# Shaping a minibinder against a C2 domain-containing protein

The starting design is a 68-residue minibinder with two strands and two helices. It has no reliably predicted position on its target, a C2 domain-containing protein from Acereae.

Starting design: MEEKMKVDENFVFFHGGTRFIIQIDGELTKEEIREEIKELEDLLKKHKFPKKIEKVINRLIEKLKSFV

Target, possibly a single domain: MQVPRRLYNMNGYNLRAKKNKTIDNNYDLALSLTVHYADDIENPKCYPSILVDNRIYYVACSISPGAGIQFNTNLVKGLPDPAWKQNFRIWLDDLLHNYTFIYVEVIRLYSTSDPGTSNGNVVVGRAKIPMPNKVSRKKEGRFGLIRSDEKGGWRPEGHIAVSMEIVRIDN

Structure prediction before any mutation:
């Protein structure tokens, strides 16, 4: 499976950016976000066969508020656990006042050889992670993932390891 | 045997109401790195970014050039 590395420049309206056009964007601060790995996802007891060895995972990230701020990790294999080890540097307009959470979704990619994805990509788990509120305060940990079941209930589904820090970009 | 270099450079920023995502991540051959350099140079030609963003992109280009 090829891992995409080419980025597209995205053109479009960011409703938050329109509301803030009278405020100069200050590029002195950035969020440094590292998506390390997920573990204990998709319990082997529920899937004891080798079918799990072909599974491909990515993390969809969204910064709240401002649902137009979305980006994804690369695709990785899930064995032994999916490890992205991917750092993002994100410049936002007023990073310390406008954004309080990052939402992450661990997604298993559709595959013709994976019957669990017959209806498309599968959201394996979600987390809502508070952003750091101070410059140079690193926040890191393993954050619990929550998975919806078919009956509308929710259950724990492993963890995602994430590090975050607001850093100052020098001139 | 083709030599590959590990690269982990991912940037997200806003300019002129447009979201830009630069994601160069993985183990890349020299030719793949040259392709990324070209795309970054084209990006700089297409847009007039703020000085700080332009500096970041130029530093990324310089880093990538050091691999080839």

All structures and binding outcomes here are computed, not measured. Each candidate modifies the reference, the best design so far. Residues belong to the binder unless labelled as the target's.

## 1. Pro50Ala

Problem: What does Pro50Ala do in a loop?

Solution: It is predicted to impair binding, so the reference stays. Neither design docks convincingly, leaving no contacts to explain why.

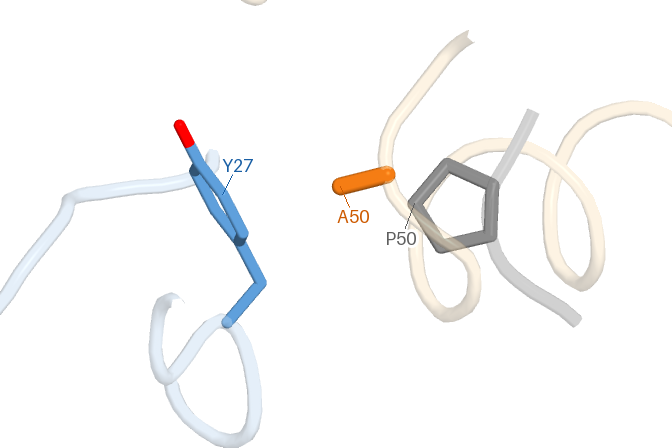
Pro50Ala near target Tyr27, with the old side chain gray, the new orange and target residues blue. These views use one predicted model apiece and draw its polar contacts as dashes; the description keeps to bonds found in a majority of the models.

## 2. Ile53Thr

Problem: How does Ile53Thr fare in helix 2?

Solution: The predicted effect is negative, and isoleucine stays. Threonine is more polar and less suited to helices, but without a dependable pose the cause is uncertain.

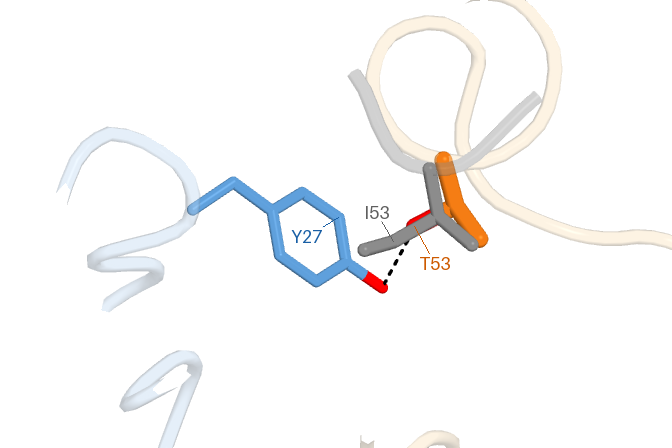
Ile53Thr near target Tyr27, with the old binder overlaid on the new pose.

## 3. Phe20His

Problem: What follows from Phe20His in strand 2?

Solution: Predicted binding is essentially unchanged, and the reference stays. Placement remains uncertain with either ring.

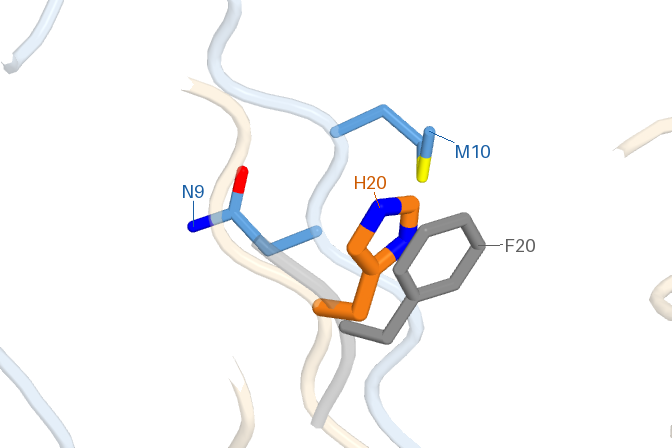
Phe20His beside target Asn9 and Met10.

## 4. Phe11Met, Arg19Val, Glu36Ala

Problem: What do these changes in strand 1, strand 2 and helix 1 do together?

Solution: They are predicted to improve binding and are carried forward. A credible pose appears, with Met11 against target Trp91 and Val19 against target Ile69; Ala36 makes no lasting contact. Nonpolar side chains plausibly suit these hydrophobic partners, though no single change can be credited.

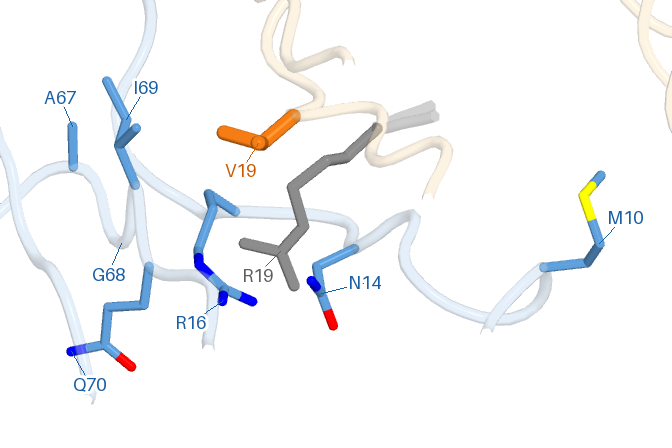
Arg19Val with target Ala67, Gly68, Ile69 and Gln70.

## 5. Phe14Ser, Leu28Trp, Glu32Gln, Ala36Val

Problem: How does this candidate, altered in strand 1, a loop and helix 1, compare?

Solution: The predicted effect is neutral, so nothing is kept. Serine preserves position 14's backbone hydrogen bonds to target Tyr27 and Trp91, and the other three sites stay off the interface. Asn10 gains packing against target Gln86, without evident net benefit.

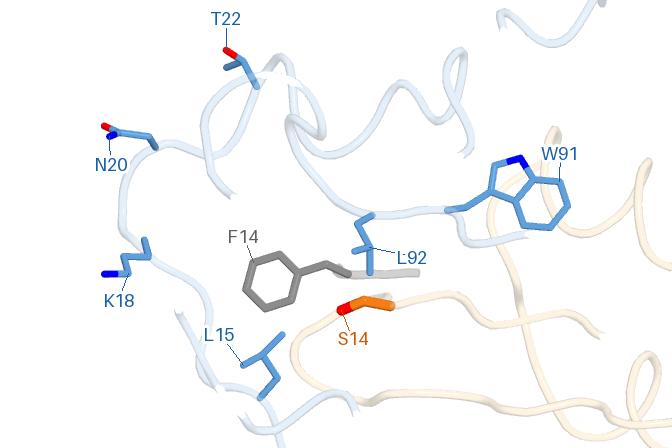
Phe14Ser near target Trp91 and Leu92.

## 6. Phe14Lys

Problem: What does Phe14Lys do at that same strand 1 position?

Solution: Lysine is predicted to improve binding and joins the reference. Both backbone bonds persist, while Lys52 loses a hydrogen bond to target Asn171. These contacts do not explain the gain.

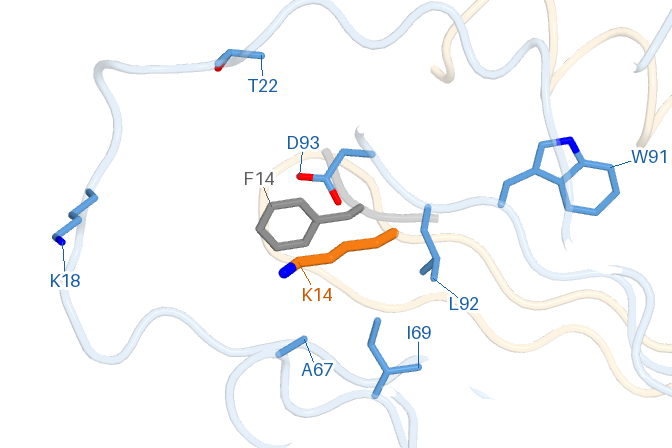
Phe14Lys with target Ile69, Trp91 and Asp93.

## 7. Asn10His, His15Ile, Val56Trp

Problem: What comes of these changes to strand 1 and helix 2?

Solution: Their predicted effect is negative, and they are dropped. His10 trades a hydrogen bond to the target's Asn87 backbone for one to target Gln86. Position 15 still only grazes target Tyr27, while Trp56 reaches target Ile169 as well as Trp91. The binder shifts, perhaps to accommodate the added bulk.

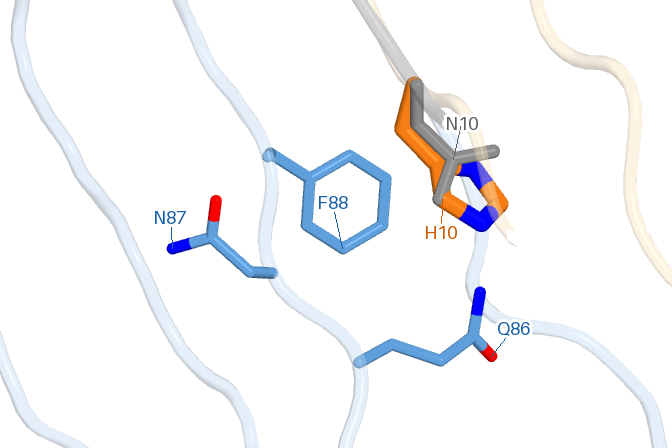
Asn10His beside target Gln86, Asn87 and Phe88.

## 8. Gln23Val, Asp25Met, Glu27Ser, Val56Tyr

Problem: How do these changes in strand 2, a loop and helix 2 fare?

Solution: The set is predicted to impair binding and is discarded. Positions 23 and 25 lose hydrogen bonds to target Asn72, Asn74 and Gln86, which nonpolar side chains cannot replace. Ser27 stays off the interface, and Tyr56 still meets target Trp91. The pose moves, and strand 1 loses backbone bonds to target Arg89 and Trp91, another plausible cost.

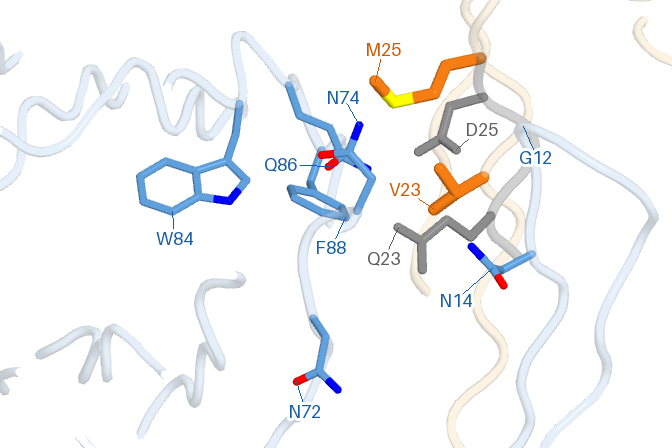
Gln23Val and Asp25Met with target Asn72, Asn74 and Gln86.

## 9. Lys14Glu, Gln23Pro, Asp25Asn, Lys55Tyr

Problem: What happens with these changes across both strands and helix 2?

Solution: The predicted effect is strongly negative, so the reference stands. All four positions previously touched the target, including Lys55 at target Asn171; now no reliable pose remains. Proline may distort strand 2 and charge reversal may disfavor position 14, but neither is tested alone.

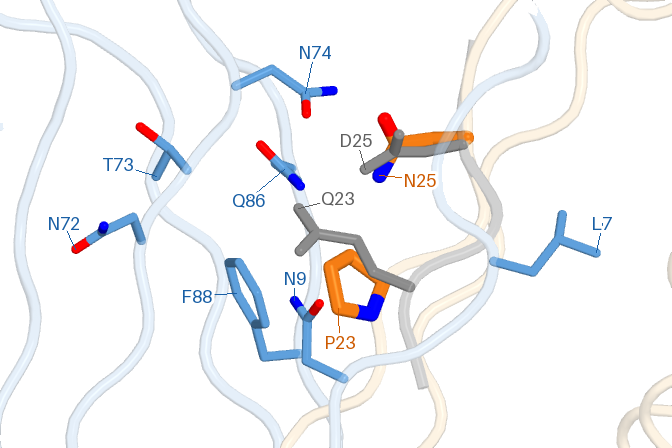
Gln23Pro and Asp25Asn overlaid on the earlier pose, near target Asn72, Asn74 and Gln86.

## 10. Glu9Asp

Problem: What does shortening a strand 1 side chain through Glu9Asp do?

Solution: The predicted effect is positive, and Asp9 is kept. Glu9 forms a salt bridge with target Arg89, whereas aspartate has no persistent partner. The bridge appears dispensable, though the contacts leave the gain unexplained.

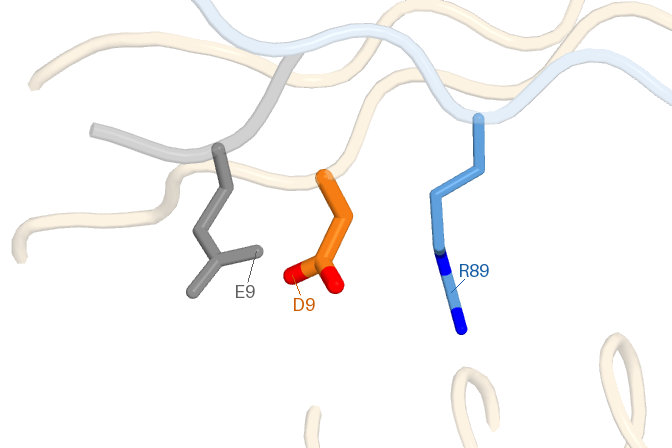
Glu9Asp beside target Arg89.

## 11. Asp25Ser

Problem: How does Asp25Ser fare in strand 2?

Solution: Serine is predicted to improve binding and is carried forward. It retains hydrogen bonds to target Asn74 and Gln86 but no longer packs against the latter. Asp8 now does so, and also bonds to the target's Asn87 backbone. A smaller, uncharged side chain may help this region settle.

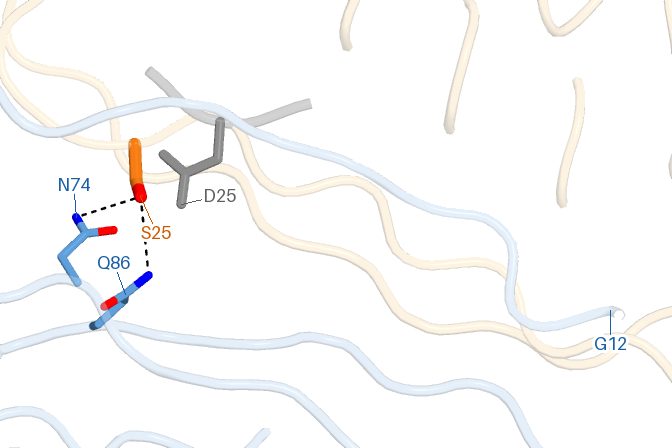
Asp25Ser with target Asn74 and Gln86.

## 12. Ile21Thr

Problem: What is the effect of Ile21Thr in strand 2?

Solution: Predicted binding stays about level, so isoleucine remains. A backbone bond with target Asn9 and packing against target Phe71 give way to glancing contacts with target Asn9, Met10 and Gln70, apparently at little cost.

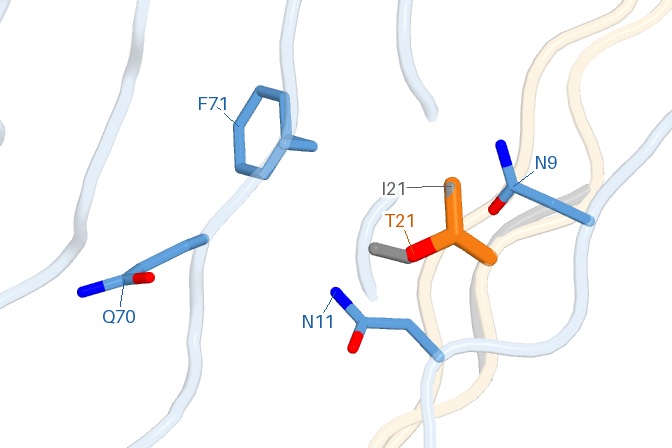
Ile21Thr near target Asn9, Gln70 and Phe71.

## 13. Thr18Lys, Ile21Thr, His47Asn, Val56Ala

Problem: How does this combination in strand 2, a loop and helix 2 compare?

Solution: Its predicted effect is positive, and all four changes enter the reference. Position 18 moves from target Gly12 to target Tyr13, Thr21 makes only light contacts, position 47 leaves target Met10, and Ala56 still meets target Trp91.

As the pose shifts, Lys52 exchanges target Tyr27 for target Ile169, Lys55 engages target Asn171, and Lys14 loses its backbone bond with target Trp91. Ile21Thr alone is neutral, suggesting that the others contribute, but their shares are unknown.

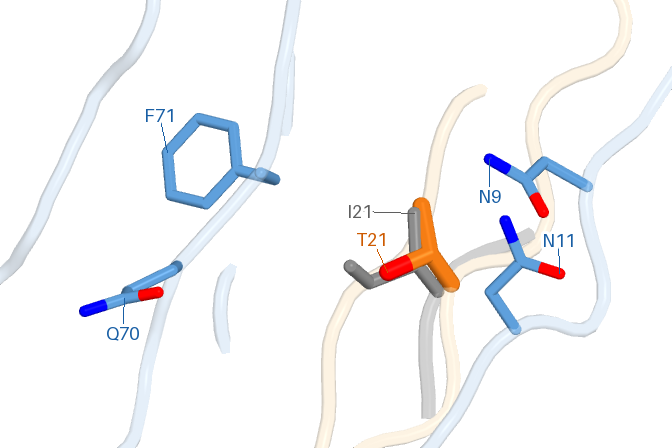
Ile21Thr with target Asn9, Asn11, Gln70 and Phe71.

## 14. Ile24Val, Asp42Glu, Lys46Glu

Problem: What results from these changes in strand 2 and helix 1?

Solution: The predicted effect is neutral, and the reference holds. Val24 gains contact with target Arg6, while positions 42 and 46 remain off the interface, which may explain why a charge reversal is tolerated.

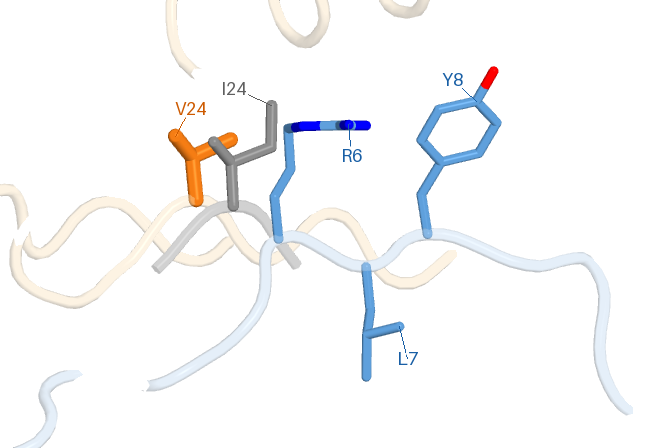
Ile24Val beside target Arg6, Leu7 and Tyr8.

## 15. Met5Phe, Ile24Val, Lys48Asn

Problem: What if Ile24Val instead accompanies the loop changes Met5Phe and Lys48Asn?

Solution: Predicted binding hardly differs, and none is kept. These positions lack stable target contacts before and after. Asn10 adds a hydrogen bond and packing with target Gln86, without clear benefit.

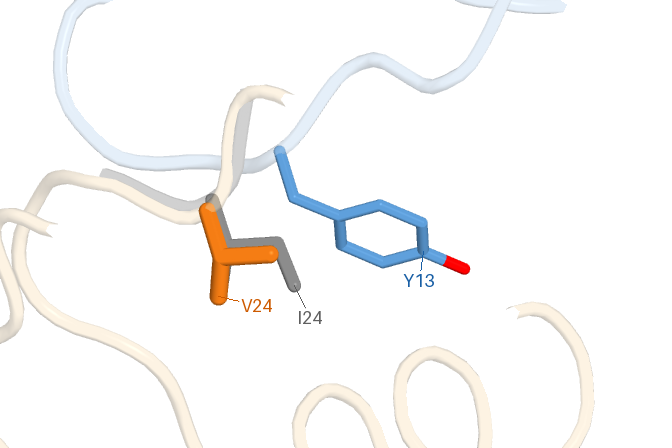
Ile24Val with target Tyr13, the old binder overlaid on the new pose.

## 16. Asn10Leu, Lys14Phe, Lys18Gln, Pro50Met

Problem: How do these changes in both strands and a loop fare?

Solution: They are predicted to impair binding severely and are rejected. In the reference, Asn10 contacts target Asn87, Phe88 and Arg89, and Lys14 forms a salt bridge with target Asp93. Lys18 rests against target Tyr13, and Pro50 against target Tyr27. The candidate has no dependable pose. Leucine and phenylalanine cannot supply the polar side-chain bonds, a plausible but unisolated cause.

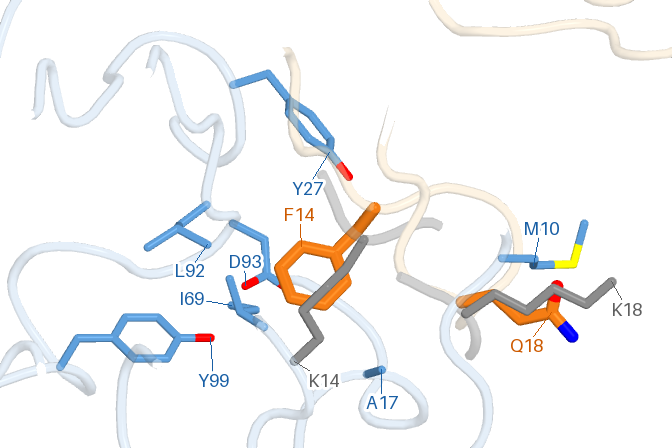
Lys14Phe and Lys18Gln with target Tyr27, Ile69 and Asp93.

## What this target wants

Candidate 13 is the best overall, with a confidently modelled interface and far better predicted binding than the start. It carries Glu9Asp, Phe11Met, Phe14Lys, Thr18Lys, Arg19Val, Ile21Thr, Asp25Ser, Glu36Ala, His47Asn and Val56Ala.

Final design: MEEKMKVDDNMVFKHGGKVFTIQISGELTKEEIREAIKELEDLLKKNKFPKKIEKAINRLIEKLKSFV

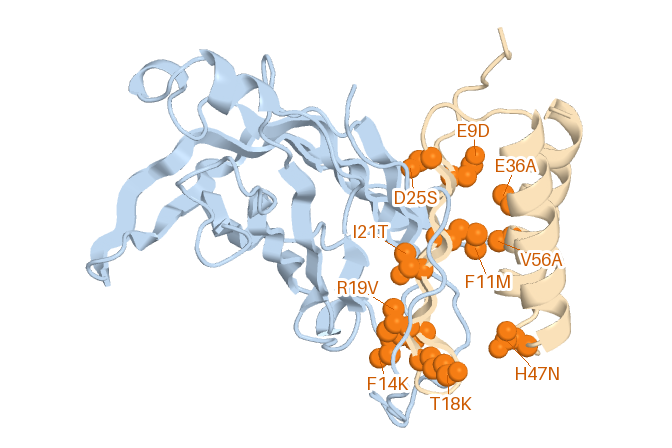
The final complex, with the target pale blue, the binder pale orange and side chains differing from the start as orange spheres.

The predictions favor a binder strand paired with the target's backbone at Arg89 and Trp91, here through Asn10 and Val12. Nonpolar Met11, Phe13, Ile53 and Ala56 gather around target Trp91, while Pro50 and Ile53 cover target Tyr27.

Around this core, they favor polar side chains: asparagine at 10, lysine at 14 near target Asp93, glutamine at 23 for target Asn74, and a small serine at 25 for target Asn74 and Gln86. Lys52 pairs with target Asp28 and, with Lys55, holds the end of the target chain.

They disfavor Pro50Ala and Ile53Thr, at least in the starting design. Bulky aromatics at 56, an acidic residue at 14, proline at 23 and nonpolar replacements at 10, 23 or 25 also look best avoided, although that evidence comes only from combined changes.